A nanobody against a VOC domain-containing protein

A tryptophan stood out at this site, in a hydrophobic patch bordered by polar residues and several arginines. The target was a VOC domain-containing protein from Pseudomonadota. Every structure and every effect on binding came from computation, with nothing measured by experiment.

The target sequence: MAAKVHHVGISVPDLDRAVKFFADVFGVTSAKVESDEVRNLYLEFENFTLQITEDPGRLYGETFGRLDHIAITVDDLDTTVQRLQDHDVAMVWEKPVRVGDVRCNFTRRQGGVGVVFQLSDEHGATHPSQEFHPGMMTDLIEEP

The starting nanobody, numbered sequentially along its chain: EVQLVESGGGLVQAGGSLRLSCVASGIDIGGYTLAWYRQPPGNERDWVATIIASYIVYADSVKGRFTVSRDNAKNTLYLQMNSLEPEDTATYYCWDDDTDIWGQGTLVTVSS

At the start, the binder's framework W47 and CDR2 residues T50 and V57 gathered around that tryptophan, W93. Binder S54 hydrogen-bonded to target D68, while in CDR3, D97 and D98 formed salt bridges with target R108 and R109.

Trial 1. The binder substitutions Y32→W, V57→F, Y58→H and D98→L left predicted binding about unchanged. Binder F57 kept target W93 and traded V99 for V97 and F106, but H58 lost target E37, and L98 gave up the R109 salt bridge. Gains and losses may have cancelled.

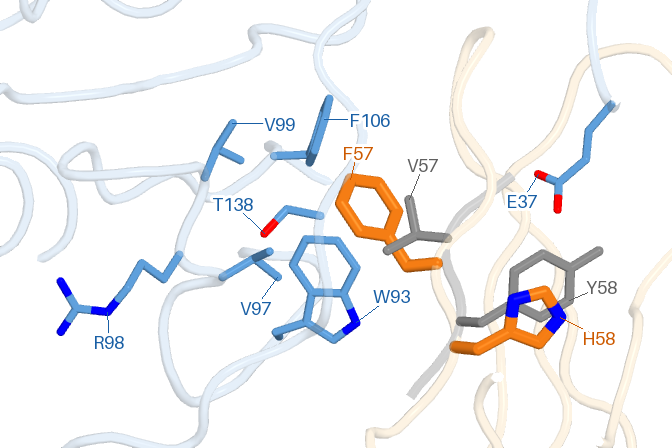
V57→F and Y58→H near target E37, W93 and F106, with old side chains gray, new ones orange and target residues blue. In every panel, a dashed line is a polar contact in that particular model; some don't hold up in repeat predictions, and the text doesn't count them.

Trial 2. Here's what G30→I and S54→E did: they lowered predicted affinity. The longer glutamate hydrogen-bonded to target Q51 in place of D68, and the binder shifted, suggesting a poor fit where serine had been.

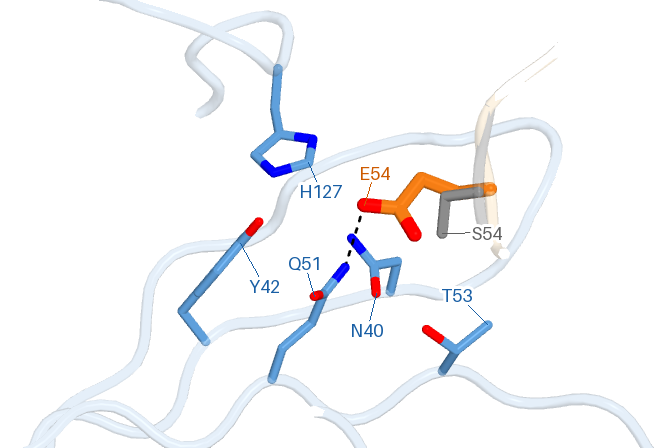
S54→E near target Q51 and T53, with the old binder overlaid on the new pose.

Trial 3. G30→S, I52→F, I56→R and V57→A: a much worse binder, by prediction. The three CDR2 positions had all touched hydrophobic target residues, including V38, W93 and F106. That fit may have been disrupted, but the variant could not be placed reliably.

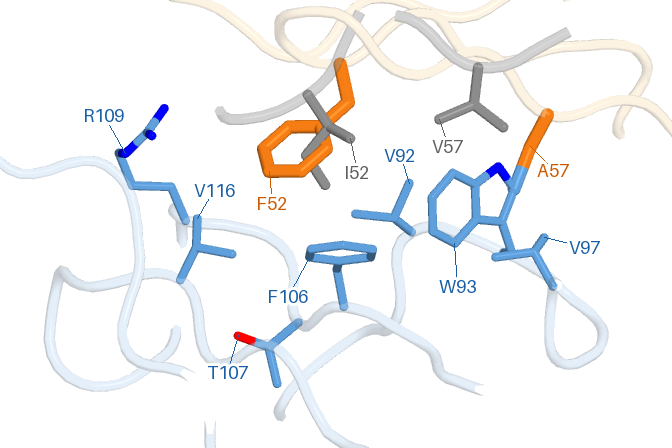
I52→F and V57→A with target V92, W93 and F106.

Trial 4. Y55→I made little difference to modelled binding. This CDR2 tyrosine had hydrogen-bonded to target H7, Q51, H69 and Q118, whereas isoleucine found no lasting partner. Perhaps those bonds barely repaid the cost of displacing water, or new packing elsewhere compensated.

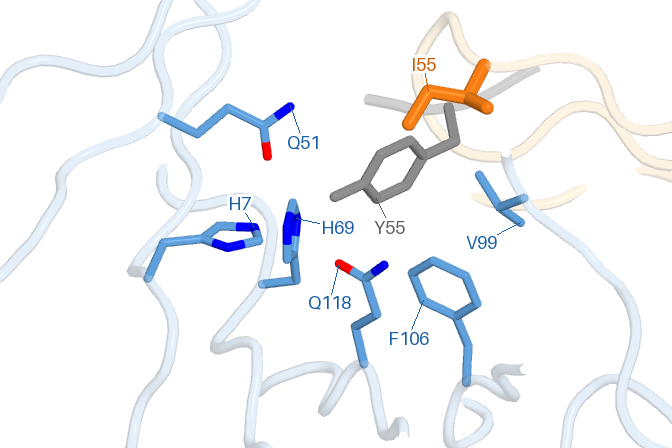
Y55→I with target H7, Q51, H69 and Q118.

Trial 5. Here's what G30→D and D98→T did: they kept predicted affinity about level. In CDR1, D30 gained salt bridges to target R58 and R66, while T98 surrendered the one to R109, plausibly an even trade. The starting nanobody remained the working design.

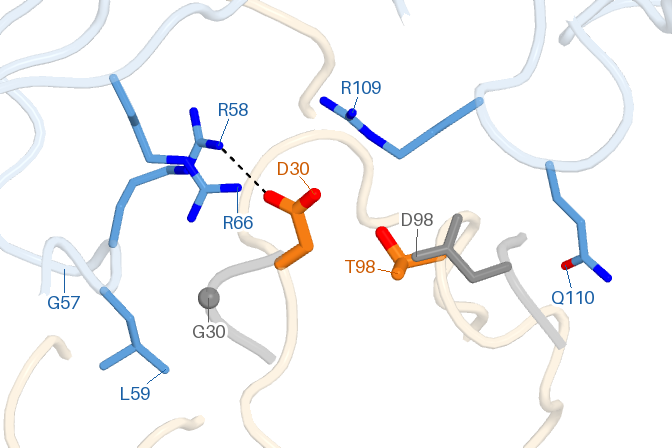
G30→D and D98→T with target R58, R66 and R109.

Trial 6. G31→D and D97→L: a better binder in the prediction. Where glycine had made no lasting contact, CDR1's D31 formed a salt bridge with target R66 and a backbone hydrogen bond to R109. Binder L97 lost the salt bridge to target R108, but kept the backbone bond and added hydrophobic packing against V92. Either could have helped, and both entered the working design.

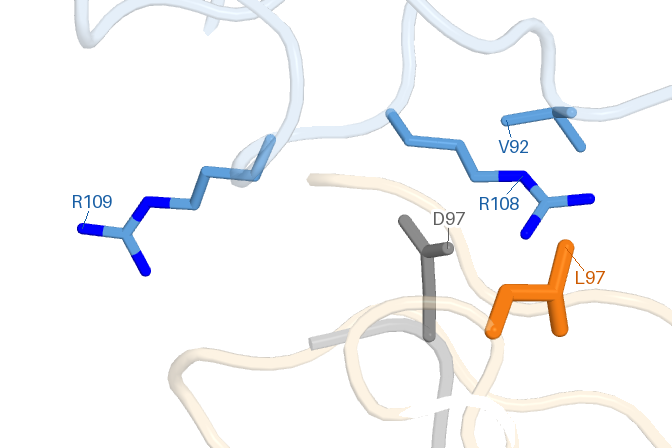
D97→L beside target V92, R108 and R109.

Trial 7. V57→S and D98→I greatly weakened predicted binding. Binder V57 had rested against target W93 and V99, and D98 against Q110. A small polar serine probably suited the hydrophobic patch poorly, though no trustworthy pose emerged to show it.

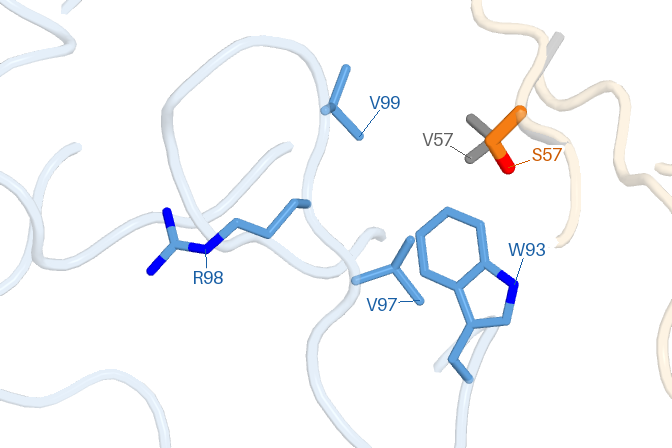
V57→S overlaid on the earlier pose, near target W93 and V99.

Trial 8. Here's what A53→Y, S54→D, V57→I and Y58→G did: they sharply lowered computed affinity. Binder A53 and S54 had both contacted target D68, so an aspartate there may have been repelled. With the variant's placement uncertain, that remained a guess.

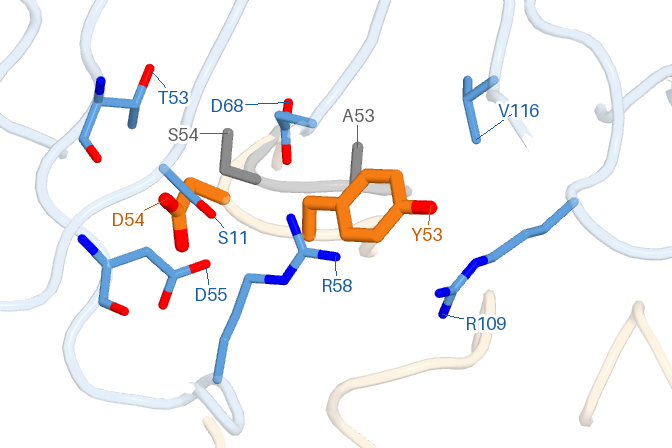
S54→D and A53→Y overlaid on the earlier pose, near target D55 and D68.

Trial 9. Y32→D: a better binder, as computed. The CDR1 tyrosine had only grazed target Q110, and aspartate made no stable contact, so its direct interactions did not explain the gain. Negative charge may have suited the arginine-rich surroundings, and binder W95 now leaned on target R108. D32 joined the working design.

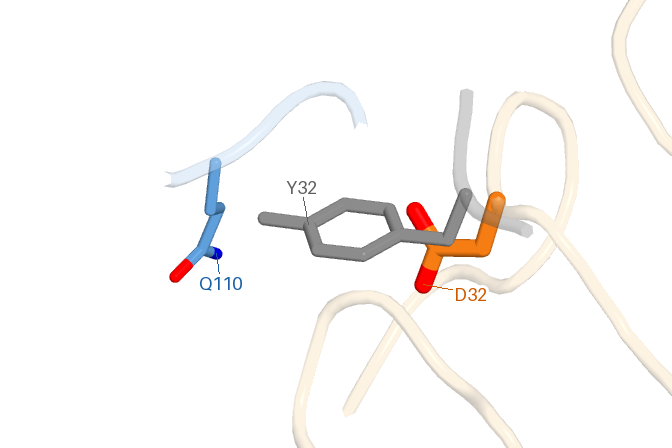
Y32→D with target Q110.

Trial 10. D28→F, I52→S, A53→Y and S54→T weakened modelled binding. Binder F28 settled against target L59, but S52 lost isoleucine's packing with V92, F106 and V116. The pose moved, and binder T54 lacked serine's hydrogen bonds to target T53 and D68. These CDR2 losses probably outweighed the additions.

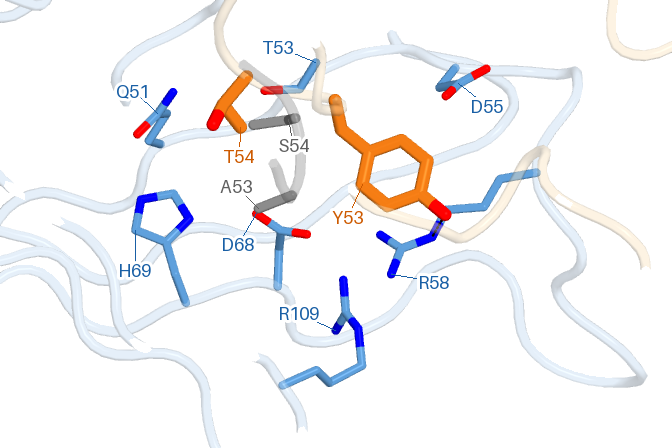
S54→T and A53→Y near target D55, R58, D68 and H69.

Trial 11. Here's what D28→L, A53→Y, S54→G and L97→H did: they cut predicted affinity steeply. Binder Y53 reached target F106 and V116, and H97 added hydrogen bonds to V92 and R108. However, binder G54 lost the bonds to target T53 and D68, and Y55 left H69 as the pose shifted. The new contacts apparently could not compensate.

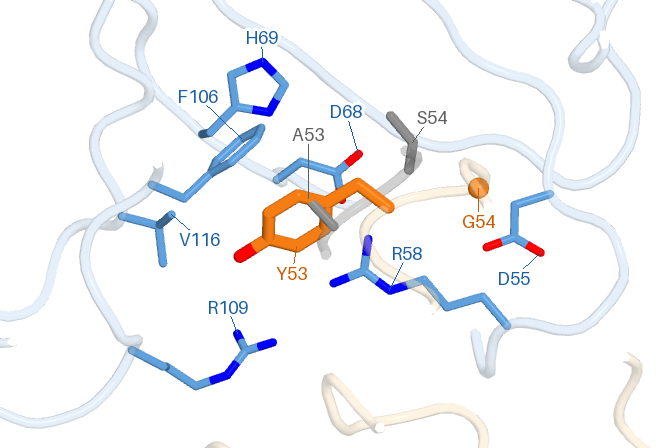
A53→Y and S54→G near target D68, F106 and V116.

Trial 12. D31→W, T50→L, Y55→V and L97→D: a far worse binder, by prediction. Binder W31 forfeited salt bridges to target R58 and R66, L50 could not keep threonine's hydrogen bond to W93, and V55 lost tyrosine's polar network. Binder D97 regained its salt bridge to target R108 but left V92. No single loss could take the blame.

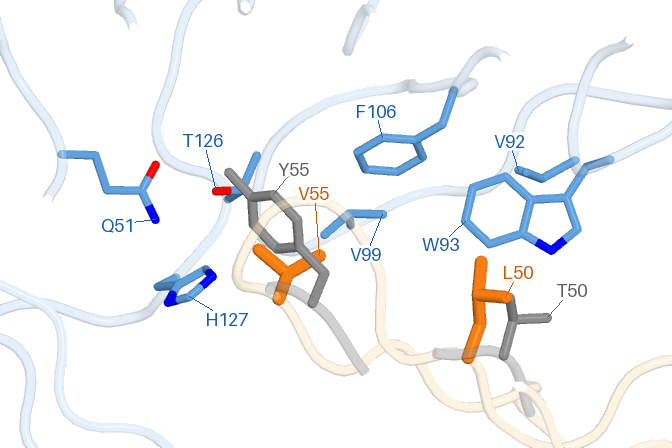
Y55→V and T50→L with target Q51, W93 and H127.

Trial 13. D31→S, D32→F, S54→G and L97→D weakened predicted binding. In a shifted pose, binder F32 lay against target R58 and D68, but S31 made no salt bridges and G54 lost the bonds to D68. Removing two CDR1 acids plausibly reduced attraction to the target's arginines.

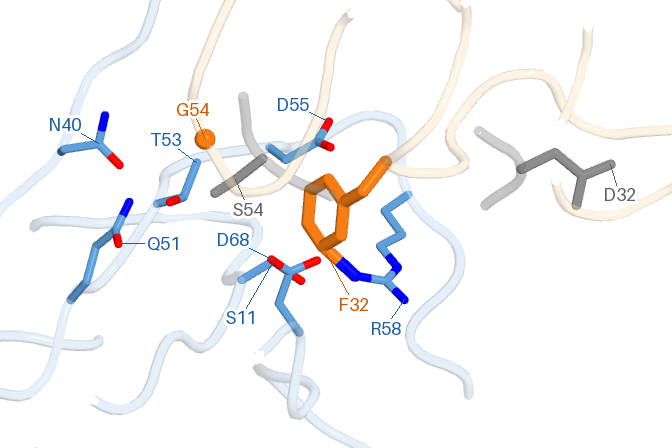
S54→G and D32→F near target N40, R58 and D68.

Trial 14. Here's what T99→N did: it kept computed affinity about the same. Neither side chain at this CDR3 position engaged the target steadily, which fitted the result. The working design kept its threonine.

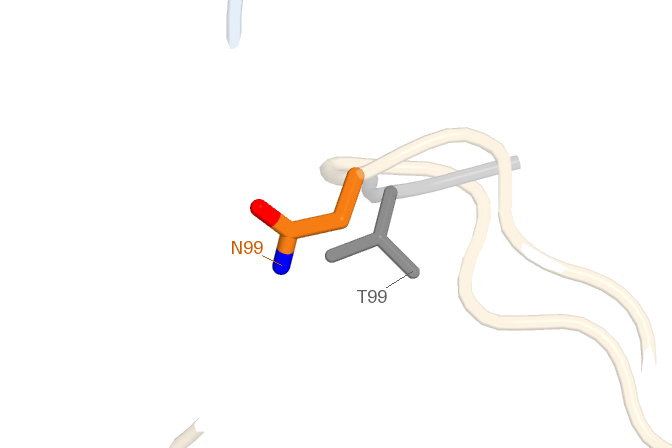
T99→N, with no target residue near enough to draw.

Trial 15. A53→F, S54→A, I56→K and T99→N: a better binder, as modelled. Binder A53 had touched only target D68, whereas the phenylalanine ring spanned R58, D68, H69, F106 and V116. Binder A54 gave up serine's hydrogen bonds and rested on target D55, while K56 had no steady partner and N99 merely brushed Q110. The ring's broad packing offered a plausible explanation, though it was never tested alone. All four entered the working design.

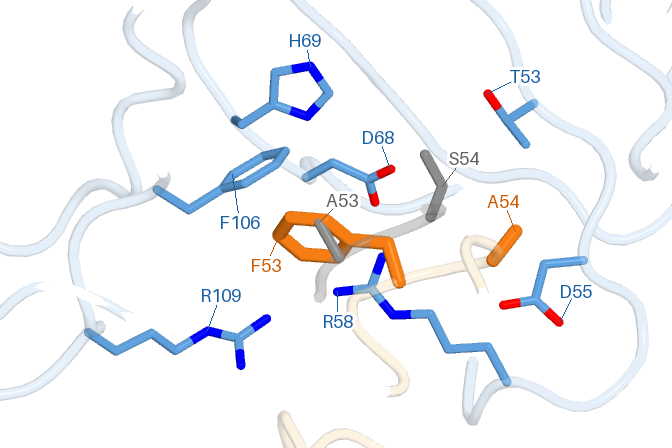
A53→F and S54→A among target D55, R58, D68, H69 and F106.

Trial 16. D28→V, Y55→T, V57→Y and D98→K greatly weakened predicted binding. Lysine removed the salt bridge to target R109 and brought positive charge toward an already positive surface. Binder Y57 still met target W93, but the pose moved, T55 lost the hydrogen bond to Q51, and F53 slipped off F106.

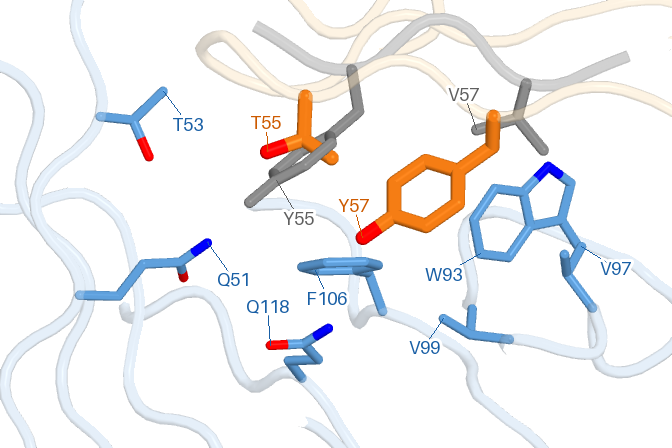
V57→Y and Y55→T with target Q51, W93, V99 and F106.

Trial 17. Here's what D28→V, D31→T, V57→T and W95→Y did: they lowered predicted affinity by a wide margin. Binder T31 offered a hydrogen bond to target R58 in place of salt bridges to R58 and R66. Binder T57 brought a hydroxyl to the hydrophobic patch at target W93 and V97, and Y95 exchanged packing against R108 for a hydrogen bond. Lost charge pairing and poorer hydrophobic contact may both have mattered.

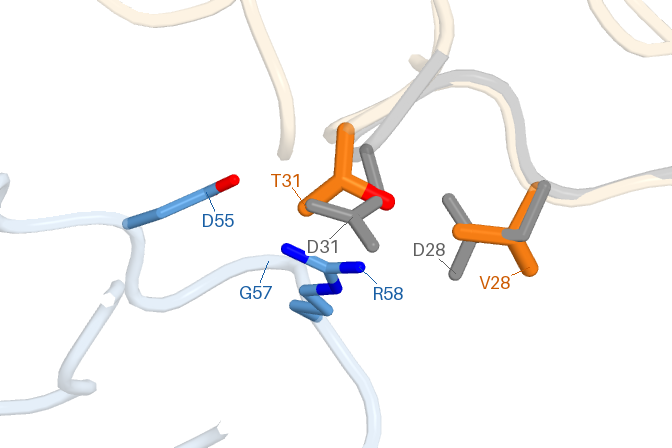
D31→T and D28→V near target G57 and R58, with the old binder overlaid on the new pose.

The best design overall came from trial 15 and was predicted to bind far better than the start, with a confidently modelled interface. It carried G31→D, Y32→D, A53→F, S54→A, I56→K, D97→L and T99→N.

Its sequence: EVQLVESGGGLVQAGGSLRLSCVASGIDIGDDTLAWYRQPPGNERDWVATIIFAYKVYADSVKGRFTVSRDNAKNTLYLQMNSLEPEDTATYYCWDLDNDIWGQGTLVTVSS

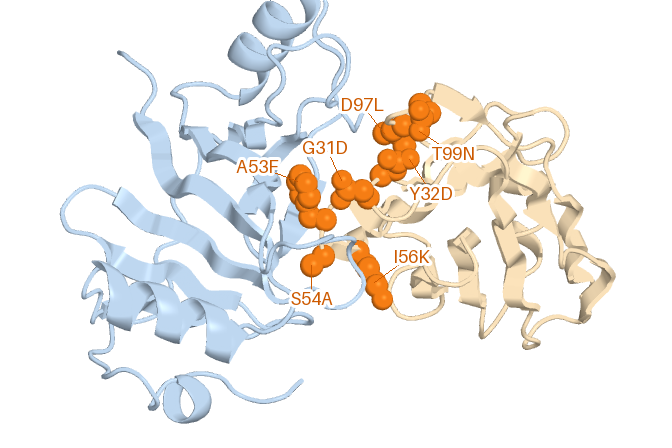
The final complex, with the target pale blue, the binder pale orange and the side chains changed from the start as orange spheres.

So what did this target want? The predictions favored acids around its arginines: binder D31 against target R58 and R66, D98 against R109, and D32, the only substitution shown to help alone. They also favored hydrophobic cover, with binder W47, T50 and V57 around target W93, I52 on F106 and L97 on V92. In CDR2, the best combination put phenylalanine at 53, across target H69, F106 and V116, beside a small alanine at 54. Binder Y55, for all its early hydrogen bonds, could give way to isoleucine in the starting design.

The predictions disfavored designs that removed the binder's acid at 31, replaced I52, or put tyrosine at 53, an acid or glycine at 54, a tiny or polar residue at 57, or lysine at 98. Each of those warnings came from combined substitutions, so none was established for one position alone.